# Designing a minibinder against Tindallia ComK

A lone tryptophan is the only aromatic residue in this binding site on ComK from Tindallia. Nearby, a target helix mixes greasy side chains with glutamines and arginines. Our 83-residue minibinder faces it with two helices. Every structure and binding effect here comes from computation, not experiment.

Target sequence: MAIRNREKKAEKEVTSALKMVRERPLEVEGFYPVQLAGYGEGMKMLCREDEEKEYAIRADRFTACLTEGCFYNIKMAQRYLSQQLQVTYRVPIPLGREMILVPFKTRSRRIQGDSMIGYVNWHRVERVTSRGKIVLKSGREFPCLNKGRTVRQRMVQAQLGAVLMREYFEGKP

Starting binder: DQEGDLNILKILARRLKNAKNPKKKENVIDALRSIARYYADAPDDTEDKKAIKKLLRELMKLFGKGDKFYKELEEMLKLFEEQ

Folding the sequences together gives this model.
């Protein structure tokens, strides 16, 4: 298998995934790391009309590309939100009015280096059950290993984070 | 725990109280509306529902009854009524 062909396919898939989130944020319900047959670690994206898409890109790399493309300085934003929300881990990523990314542990690490964190779009969550099951507006369950209280807490934290980031940007001269 | 969740709601309430202009108030109201819908649909968070309803009633006192934001908070409170 030619290394150049795999790199070109990966670039095309990243561009396609970024385009989907940027152009149709309310169609994207969430994304999370998965193991792709014949490739290794990739990402699965859940879309509004029961569509599922798998991408040959790590979810953490995709998240970095997405925030960079939205001019969201993730390092500065995470520092600010960590301070304001008094949290150290799993800081929400409020990218805009239609996209508030809420982080959850979506799988157990089986091999060192495997990603565990996926993101759900707050606006696409229909409900969270008492056991922490995240039910999406499409009716699908977003994979989540966090306990119900943690899931509820993160949903509320994400909304506060969105307010804080909107105030930060709107208050700048 | 449950106290941590209520602390975040109290922060949102304080920000609504201290908002300087209608646009900032709308940002907080949008977040509160989203949270209210989330909790109203929750099957097992009776204490959280009680705390949120109390908070919404307190926030309504910040506005006159004809105020847009009073009406929005009132609609949120209605989400907790039995169907």
């Amino acid at each position: 298998m030619a290394i150049r062909n795999r790199e070109k396919k990966a670039e095309k898939e990243v561009t396609s995934a970024l385009k989907m989130v940027r152009e149709r944020p309310l169609e994207v319900e969430g994304f999370y790391p998965v193991q792709l047959a014949g490739y290794g670690e990739g990402m699965k994206m859940l879309c509004r009309e029961d569509e599922e898409k798998e991408y040959a890109i790590r979810a953490d790399r995709f998240t970095a590309c997405l925030t960079e493309g939205c001019f969201y300085n993730i390092k500065m934003a995470q520092r600010y939100l960590s301070q304001q929300l008094q949290v150290t881990y799993r800081v929400p990523i409020p990218l805009g009015r239609e996209m508030i990314l809420v982080p959850f542990k979506t799988r157990s690490r089986r091999i060192q280096g495997d990603s565990m964190i996926g993101y759900v779009n707050w606006h696409r969550v229909e409900r969270v059950t008492s056991r922490g099951k995240i039910v999406l507006k499409s009716g699908r369950e977003f994979p989540c290993l966090n306990k119900g209280r943690t899931v509820r807490q993160r949903m509320v934290q994400a909304q506060l984070g969105a307010v804080l980031m909107r105030e930060y940007f709107e208050g700048k001269p | 725990d449950q106290e941590g969740d209520l602390n975040i709601l109290k922060i949102l309430a304080r920000r609504l109280k201290n908002a300087k202009n209608p646009k900032k108030k709308e940002n907080v109201i949008d977040a509160l509306r989203s949270i209210a819908r989330y909790y109203a649909d929750a099957p097992d968070d009776t204490e959280d529902k009680k705390a949120i309803k109390k908070l919404l009633r307190e926030l309504m006192k910040l506005f006159g009854k004809g105020d847009k934001f009073y009406k929005e908070l009132e609609e949120m409170l209605k989400l907790f009524e039995e169907q």

## Arg15→Phe

The binder's Arg15, in helix 1, rests against target Leu164 and forms a salt bridge with Glu167. Where should Arg15→Phe rank against the starting design in predicted binding?

Below it. The mutant cannot be placed reliably on the target. Phenylalanine has no charge to offer Glu167, which may explain the drop.

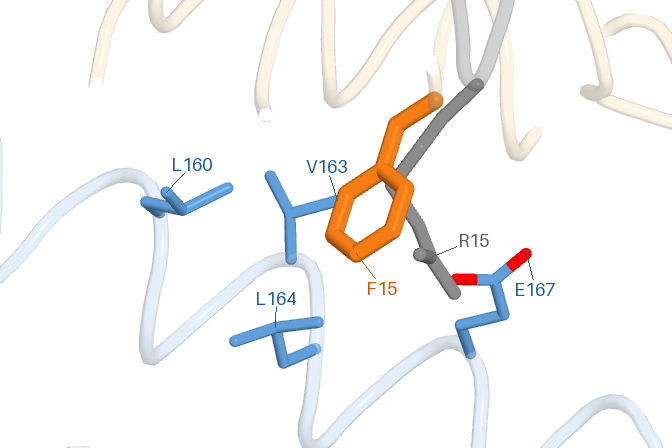
Arg15→Phe near target Leu164 and Glu167, with the old side chain gray, the new one orange and target residues blue. Only one of the repeated predictions is pictured each time, with dashes for its possible hydrogen bonds; the discussion ignores those that don't recur across predictions.

## Ile8→Leu and Lys23→Arg

Binder Ile8, in helix 1, touches target Val156, Gln157 and Leu160, while Lys23, in helix 2, pairs with target Glu170. Any predicted penalty from Ile8→Leu with Lys23→Arg?

None to speak of, and no bonus either. The binding geometry is uncertain, but both replacements preserve their chemistry, plausibly explaining the tie. We keep the starting design.

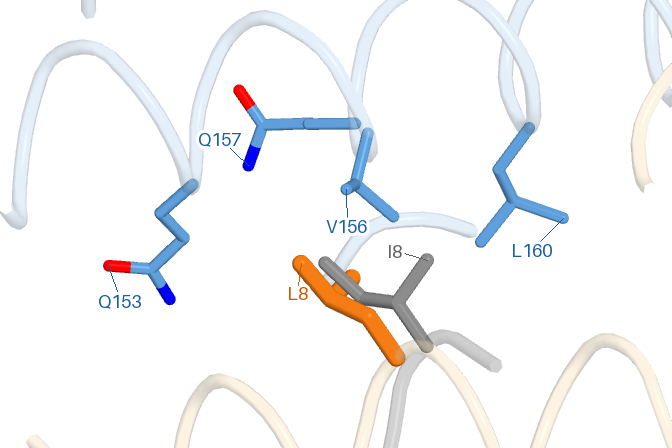
Ile8→Leu beside target Val156, Gln157 and Leu160.

## Ile11→Met, Leu12→Pro, Tyr38→Met and Tyr39→Gln

In binder helix 1, Ile11 and Leu12 touch target Leu160, with Leu12 also reaching Val163. In helix 2, Tyr38 lies against target Trp122, Val128, Arg152 and Met155, and Tyr39 against Val156. Are these four replacements a gain, a loss or a wash?

A predicted loss, with no dependable model of the complex. Proline may disrupt helix 1, and two aromatic rings disappear, but we cannot separate the effects.

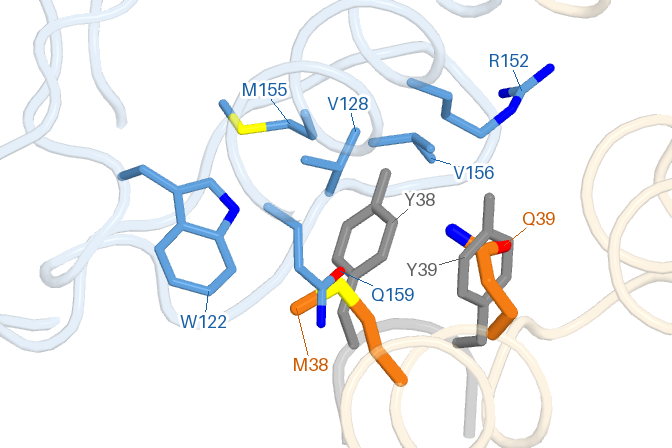
Tyr38→Met and Tyr39→Gln near target Trp122, Arg152, Met155 and Val156.

## Ser34→Pro

Binder Ser34 sits within helix 2, against target Trp122 and Gln159. What verdict would you give Ser34→Pro?

Unfavourable: predicted binding goes down, and the binder's placement is unclear. Proline lacks the backbone NH that a helix relies on, so it probably distorts this stretch.

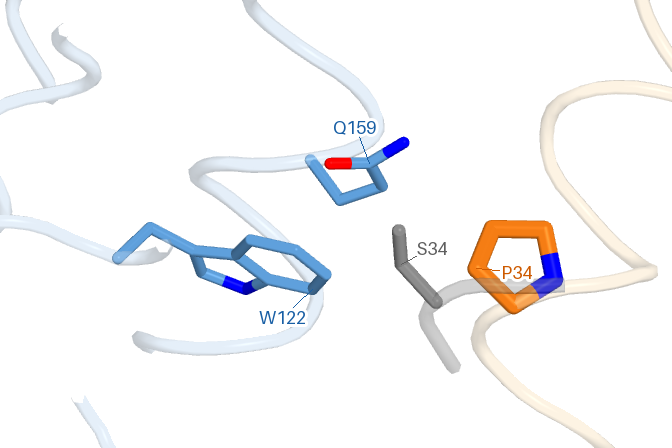
Ser34→Pro beside target Trp122 and Gln159.

## Ile8→Phe, Leu12→Tyr, Asn27→Ile and Tyr39→Leu

Binder Ile8, Leu12 and Tyr39 cover the target's Val156, Leu160 and Val163 between them. Asn27, in helix 2, touches target Arg166 and hydrogen-bonds to Glu170. Suppose we swap in all four replacements. Is that an upgrade?

No, a predicted downgrade, with no convincing fit. The new rings may crowd helix 1, and isoleucine cannot make the asparagine's hydrogen bond, though neither explanation is tested alone.

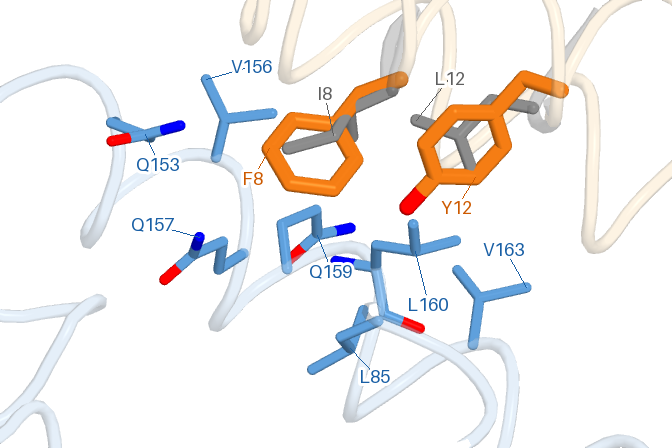
Ile8→Phe and Leu12→Tyr facing target Val156, Leu160 and Val163.

## Arg15→Asn

The best design so far is still the original, with its Arg15 paired to target Glu167. Does Arg15→Asn make the binder less effective?

Yes, the prediction is weaker, and the geometry is unresolved. Asparagine is polar but short and neutral. Together with the phenylalanine result, this suggests the position needs positive charge with some reach.

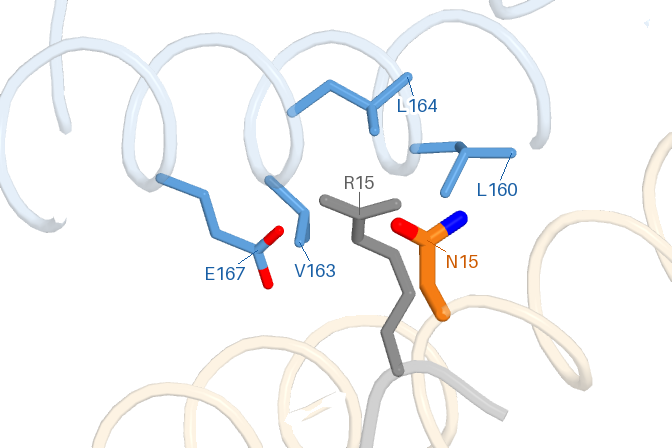
Arg15→Asn near target Leu164 and Glu167.

## Ala31→His

Binder Ala31, in helix 2, touches only target Gln159. Where should Ala31→His rank against the best design so far?

Above it in predicted binding, so we carry His31 forward. The ring reaches target Leu160 as well as Gln159, probably filling space that alanine leaves empty.

The binder also shifts. Its Ser34 now hydrogen-bonds to Gln159, and its loop residues Ala42 and Pro43 meet target Arg152 and Ser130, respectively. Meanwhile, binder Leu12 leaves the target and Ile8 loses Gln157.

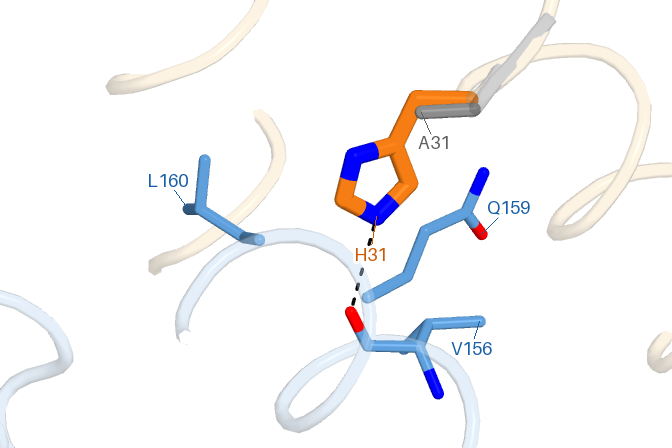
Ala31→His near target Val156, Gln159 and Leu160, with the old binder laid onto the new pose.

## Ser34→Leu and Ala42→Phe

Binder Ser34 hydrogen-bonds to target Gln159, and Ala42, in the loop after helix 2, touches target Arg152. Is there a penalty for Ser34→Leu with Ala42→Phe?

Yes, a large predicted one, and no trustworthy complex emerges. Leucine gives up the hydroxyl, and both replacements add bulk where there may be little room. Either could be responsible.

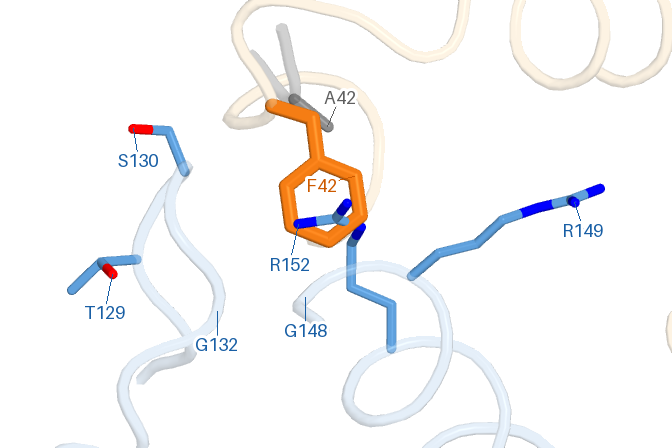
Ala42→Phe near target Ser130, Arg149 and Arg152, with the mutant laid onto the earlier design's pose.

## Asn7→Leu and Asp48→Glu

Binder Asn7, in helix 1, hydrogen-bonds to target Gln86, and Asp48, in helix 3, forms a salt bridge with target Arg149. Gain, loss or wash?

A predicted loss. Leu7 only grazes target Leu160, and Glu48 finds no lasting partner despite keeping its charge. The binder shifts, losing its His31 contact with Leu160, its Ser34 bond to Gln159 and its Tyr38 contact with Val128. The two original polar links may help hold it in register.

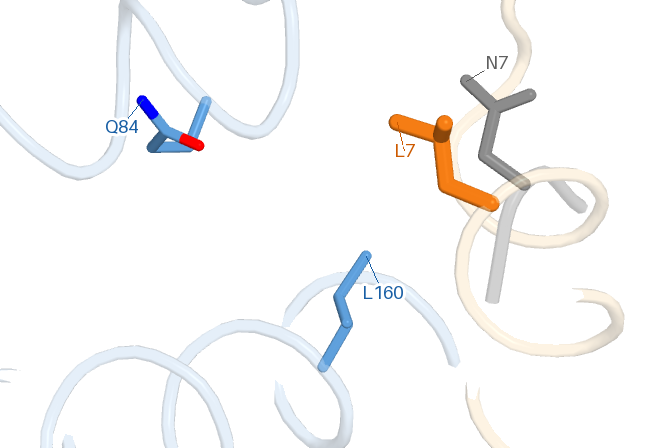
Asn7→Leu near target Gln84 and Leu160, with the old binder laid onto the new pose.

## Gln2→Glu, Arg15→Ile, Ile35→Asn and Tyr38→Leu

Binder Gln2, in the opening loop, brushes target Gln153, and Arg15 pairs with Glu167. In helix 2, Ile35 touches target Val156, while Tyr38 spans Val128, Arg152, Met155 and Val156. What is your verdict on this mutant?

Strongly unfavourable: predicted binding falls sharply, leaving no credible pose. Losing the salt bridge, putting an amide against valine and removing a broad ring could all contribute.

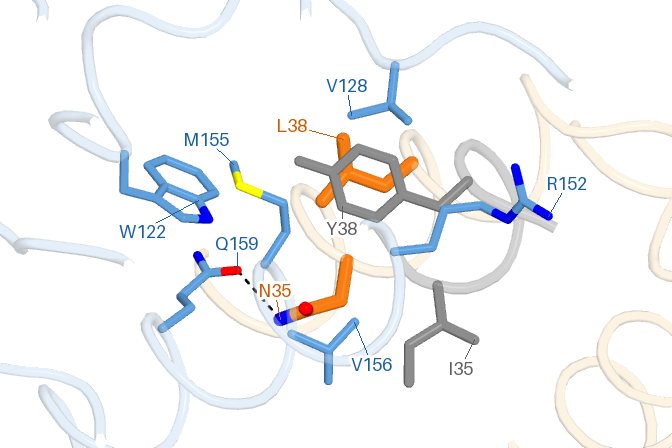
Tyr38→Leu and Ile35→Asn near target Val128, Arg152, Met155 and Val156.

## Ile8→Val and Lys24→Ser

Binder Ile8 now touches target Val156 and Leu160, while Lys24, in helix 2, makes no consistent contact. Would Ile8→Val with Lys24→Ser be an upgrade?

Yes, a predicted upgrade, and both replacements stay. Val8 keeps those partners and adds Gln157, while Ser24 remains off the target. The smaller valine may let helix 1 settle closer, although an indirect effect of Ser24 is possible.

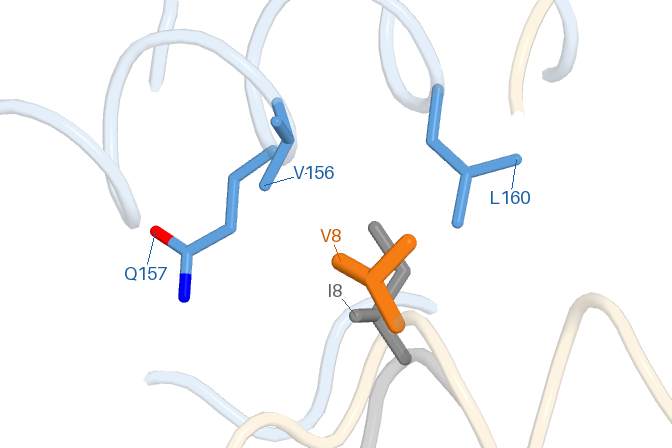
Ile8→Val beside target Val156, Gln157 and Leu160.

## Asp1→Gly and Tyr39→Glu

Binder Asp1, at the chain's tip, hydrogen-bonds to target Asn146, and Tyr39 lies against target Arg152. Do Asp1→Gly and Tyr39→Glu make the binder less effective?

Yes, far less in the prediction, which settles on no reliable arrangement. A hydrogen-bonding side chain and an aromatic ring go together, so this mutant alone cannot say which matters.

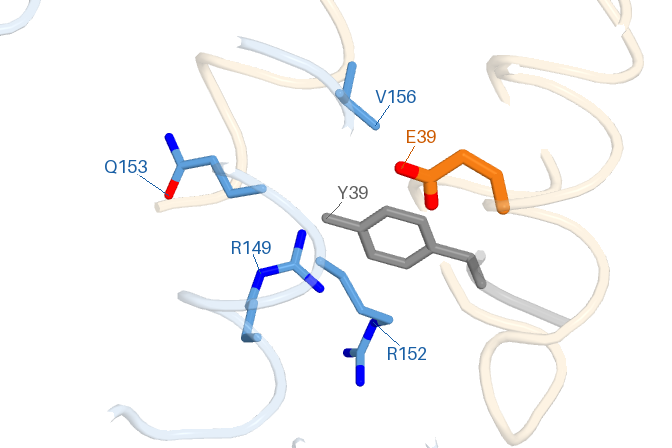
Tyr39→Glu near target Arg149, Arg152, Gln153 and Val156.

## Tyr39→Glu

Here binder Asp1 stays, and only Tyr39, the neighbour of target Arg152, changes. Where should Tyr39→Glu rank against the best design so far?

Far below it in predicted binding, again without a dependable pose. This replacement is therefore enough to do the damage. Glutamate might seem a natural partner for arginine, but the position probably needs a broad ring to lie along that side chain.

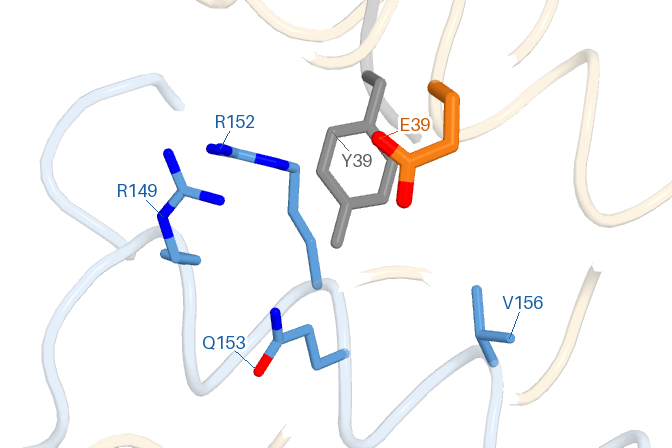
Tyr39→Glu alone, near target Arg152, Gln153 and Val156.

## Leu12→Ile, Asn18→Lys, Ile29→Val and Ser34→Thr

Binder Leu12 and Asn18, in helix 1, and Ile29, in helix 2, have no regular target partners. Ser34 hydrogen-bonds to target Gln159. Any penalty from these four replacements?

None; the predicted bonus is large, and we keep all four. Thr34 retains the hydrogen bond and nestles against Val156 and Gln159. Binder His31 gains a hydrogen bond to Gln159, and Tyr39 gains one to the backbone of target Gln153.

Threonine plausibly helps by adding a methyl group while keeping the hydroxyl. The other three still make no steady contact, but they could adjust the binder's fold, so the credit is shared.

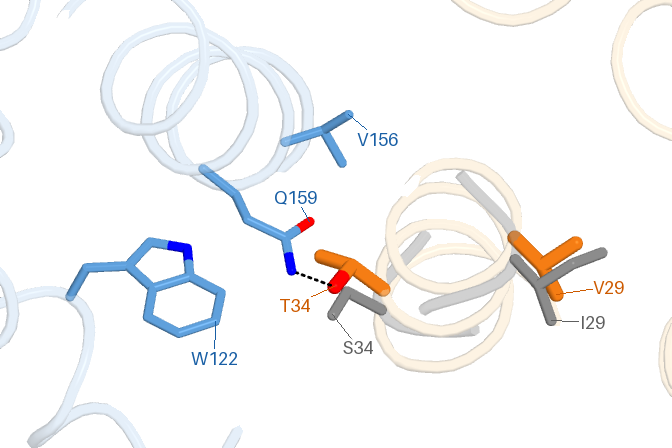
Ser34→Thr and Ile29→Val, shown with target Trp122, Val156 and Gln159.

## Asn7→Arg and His31→Ser

Binder Asn7 hydrogen-bonds to the backbone of target Gln86. His31 hydrogen-bonds to target Gln159 and lies against it, Leu160 and Val163. Gain, loss or wash?

A large predicted loss. Ser31 holds Gln159 but reaches neither Leu160 nor Val163, while Arg7 touches target Leu85 and bonds to Gln86.

The binder shifts: its Asp5 meets target Arg149 and Gln153, and its Ile11 meets Gln84. However, its Glu3 and Gly4 lose backbone hydrogen bonds to Arg149, and Leu6 leaves Gln153. Losing the ring probably hurts, consistent with the alanine comparison, but Arg7 may contribute too.

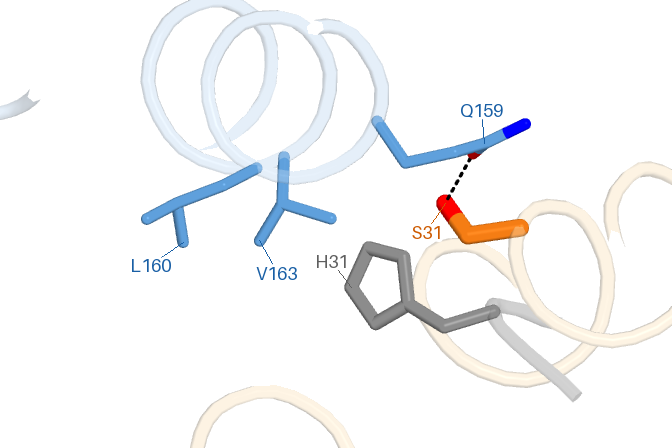
His31→Ser beside target Gln159, Leu160 and Val163.

## What this target wants

The best design overall carries Ile8→Val, Leu12→Ile, Asn18→Lys, Lys24→Ser, Ile29→Val, Ala31→His and Ser34→Thr. Its predicted binding is far better than the original's, and its interface is modelled with confidence.

Final binder: DQEGDLNVLKIIARRLKKAKNPKSKENVVDHLRTIARYYADAPDDTEDKKAIKKLLRELMKLFGKGDKFYKELEEMLKLFEEQ

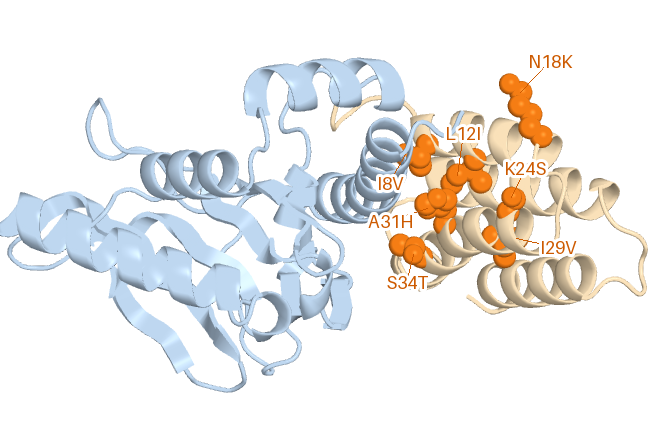
The final complex, with the target pale blue, the binder pale orange and side chains that differ from the start as orange spheres.

The predictions favor compact hydrophobic side chains over target Val156 and Leu160, supplied by binder Val8, Ile11 and Ile35. Around target Gln159, they favor residues that both pack and hydrogen-bond: binder His31 and Thr34. Binder Tyr38 and Tyr39 provide broad rings beside target Arg152, with Tyr38 also covering Val128 and Met155.

Polar links frame this centre. Binder Arg15 pairs with target Glu167, Asp45 with Arg152 and Asp48 with Arg149, while Asn7 bonds to the backbone of Gln86.

The clearest things to avoid, by these predictions, are a neutral residue at binder position 15, proline at 34 and glutamate at 39. Combined replacements also suggest caution about shrinking His31 or Tyr38, or adding much bulk at 8, 34 or 42.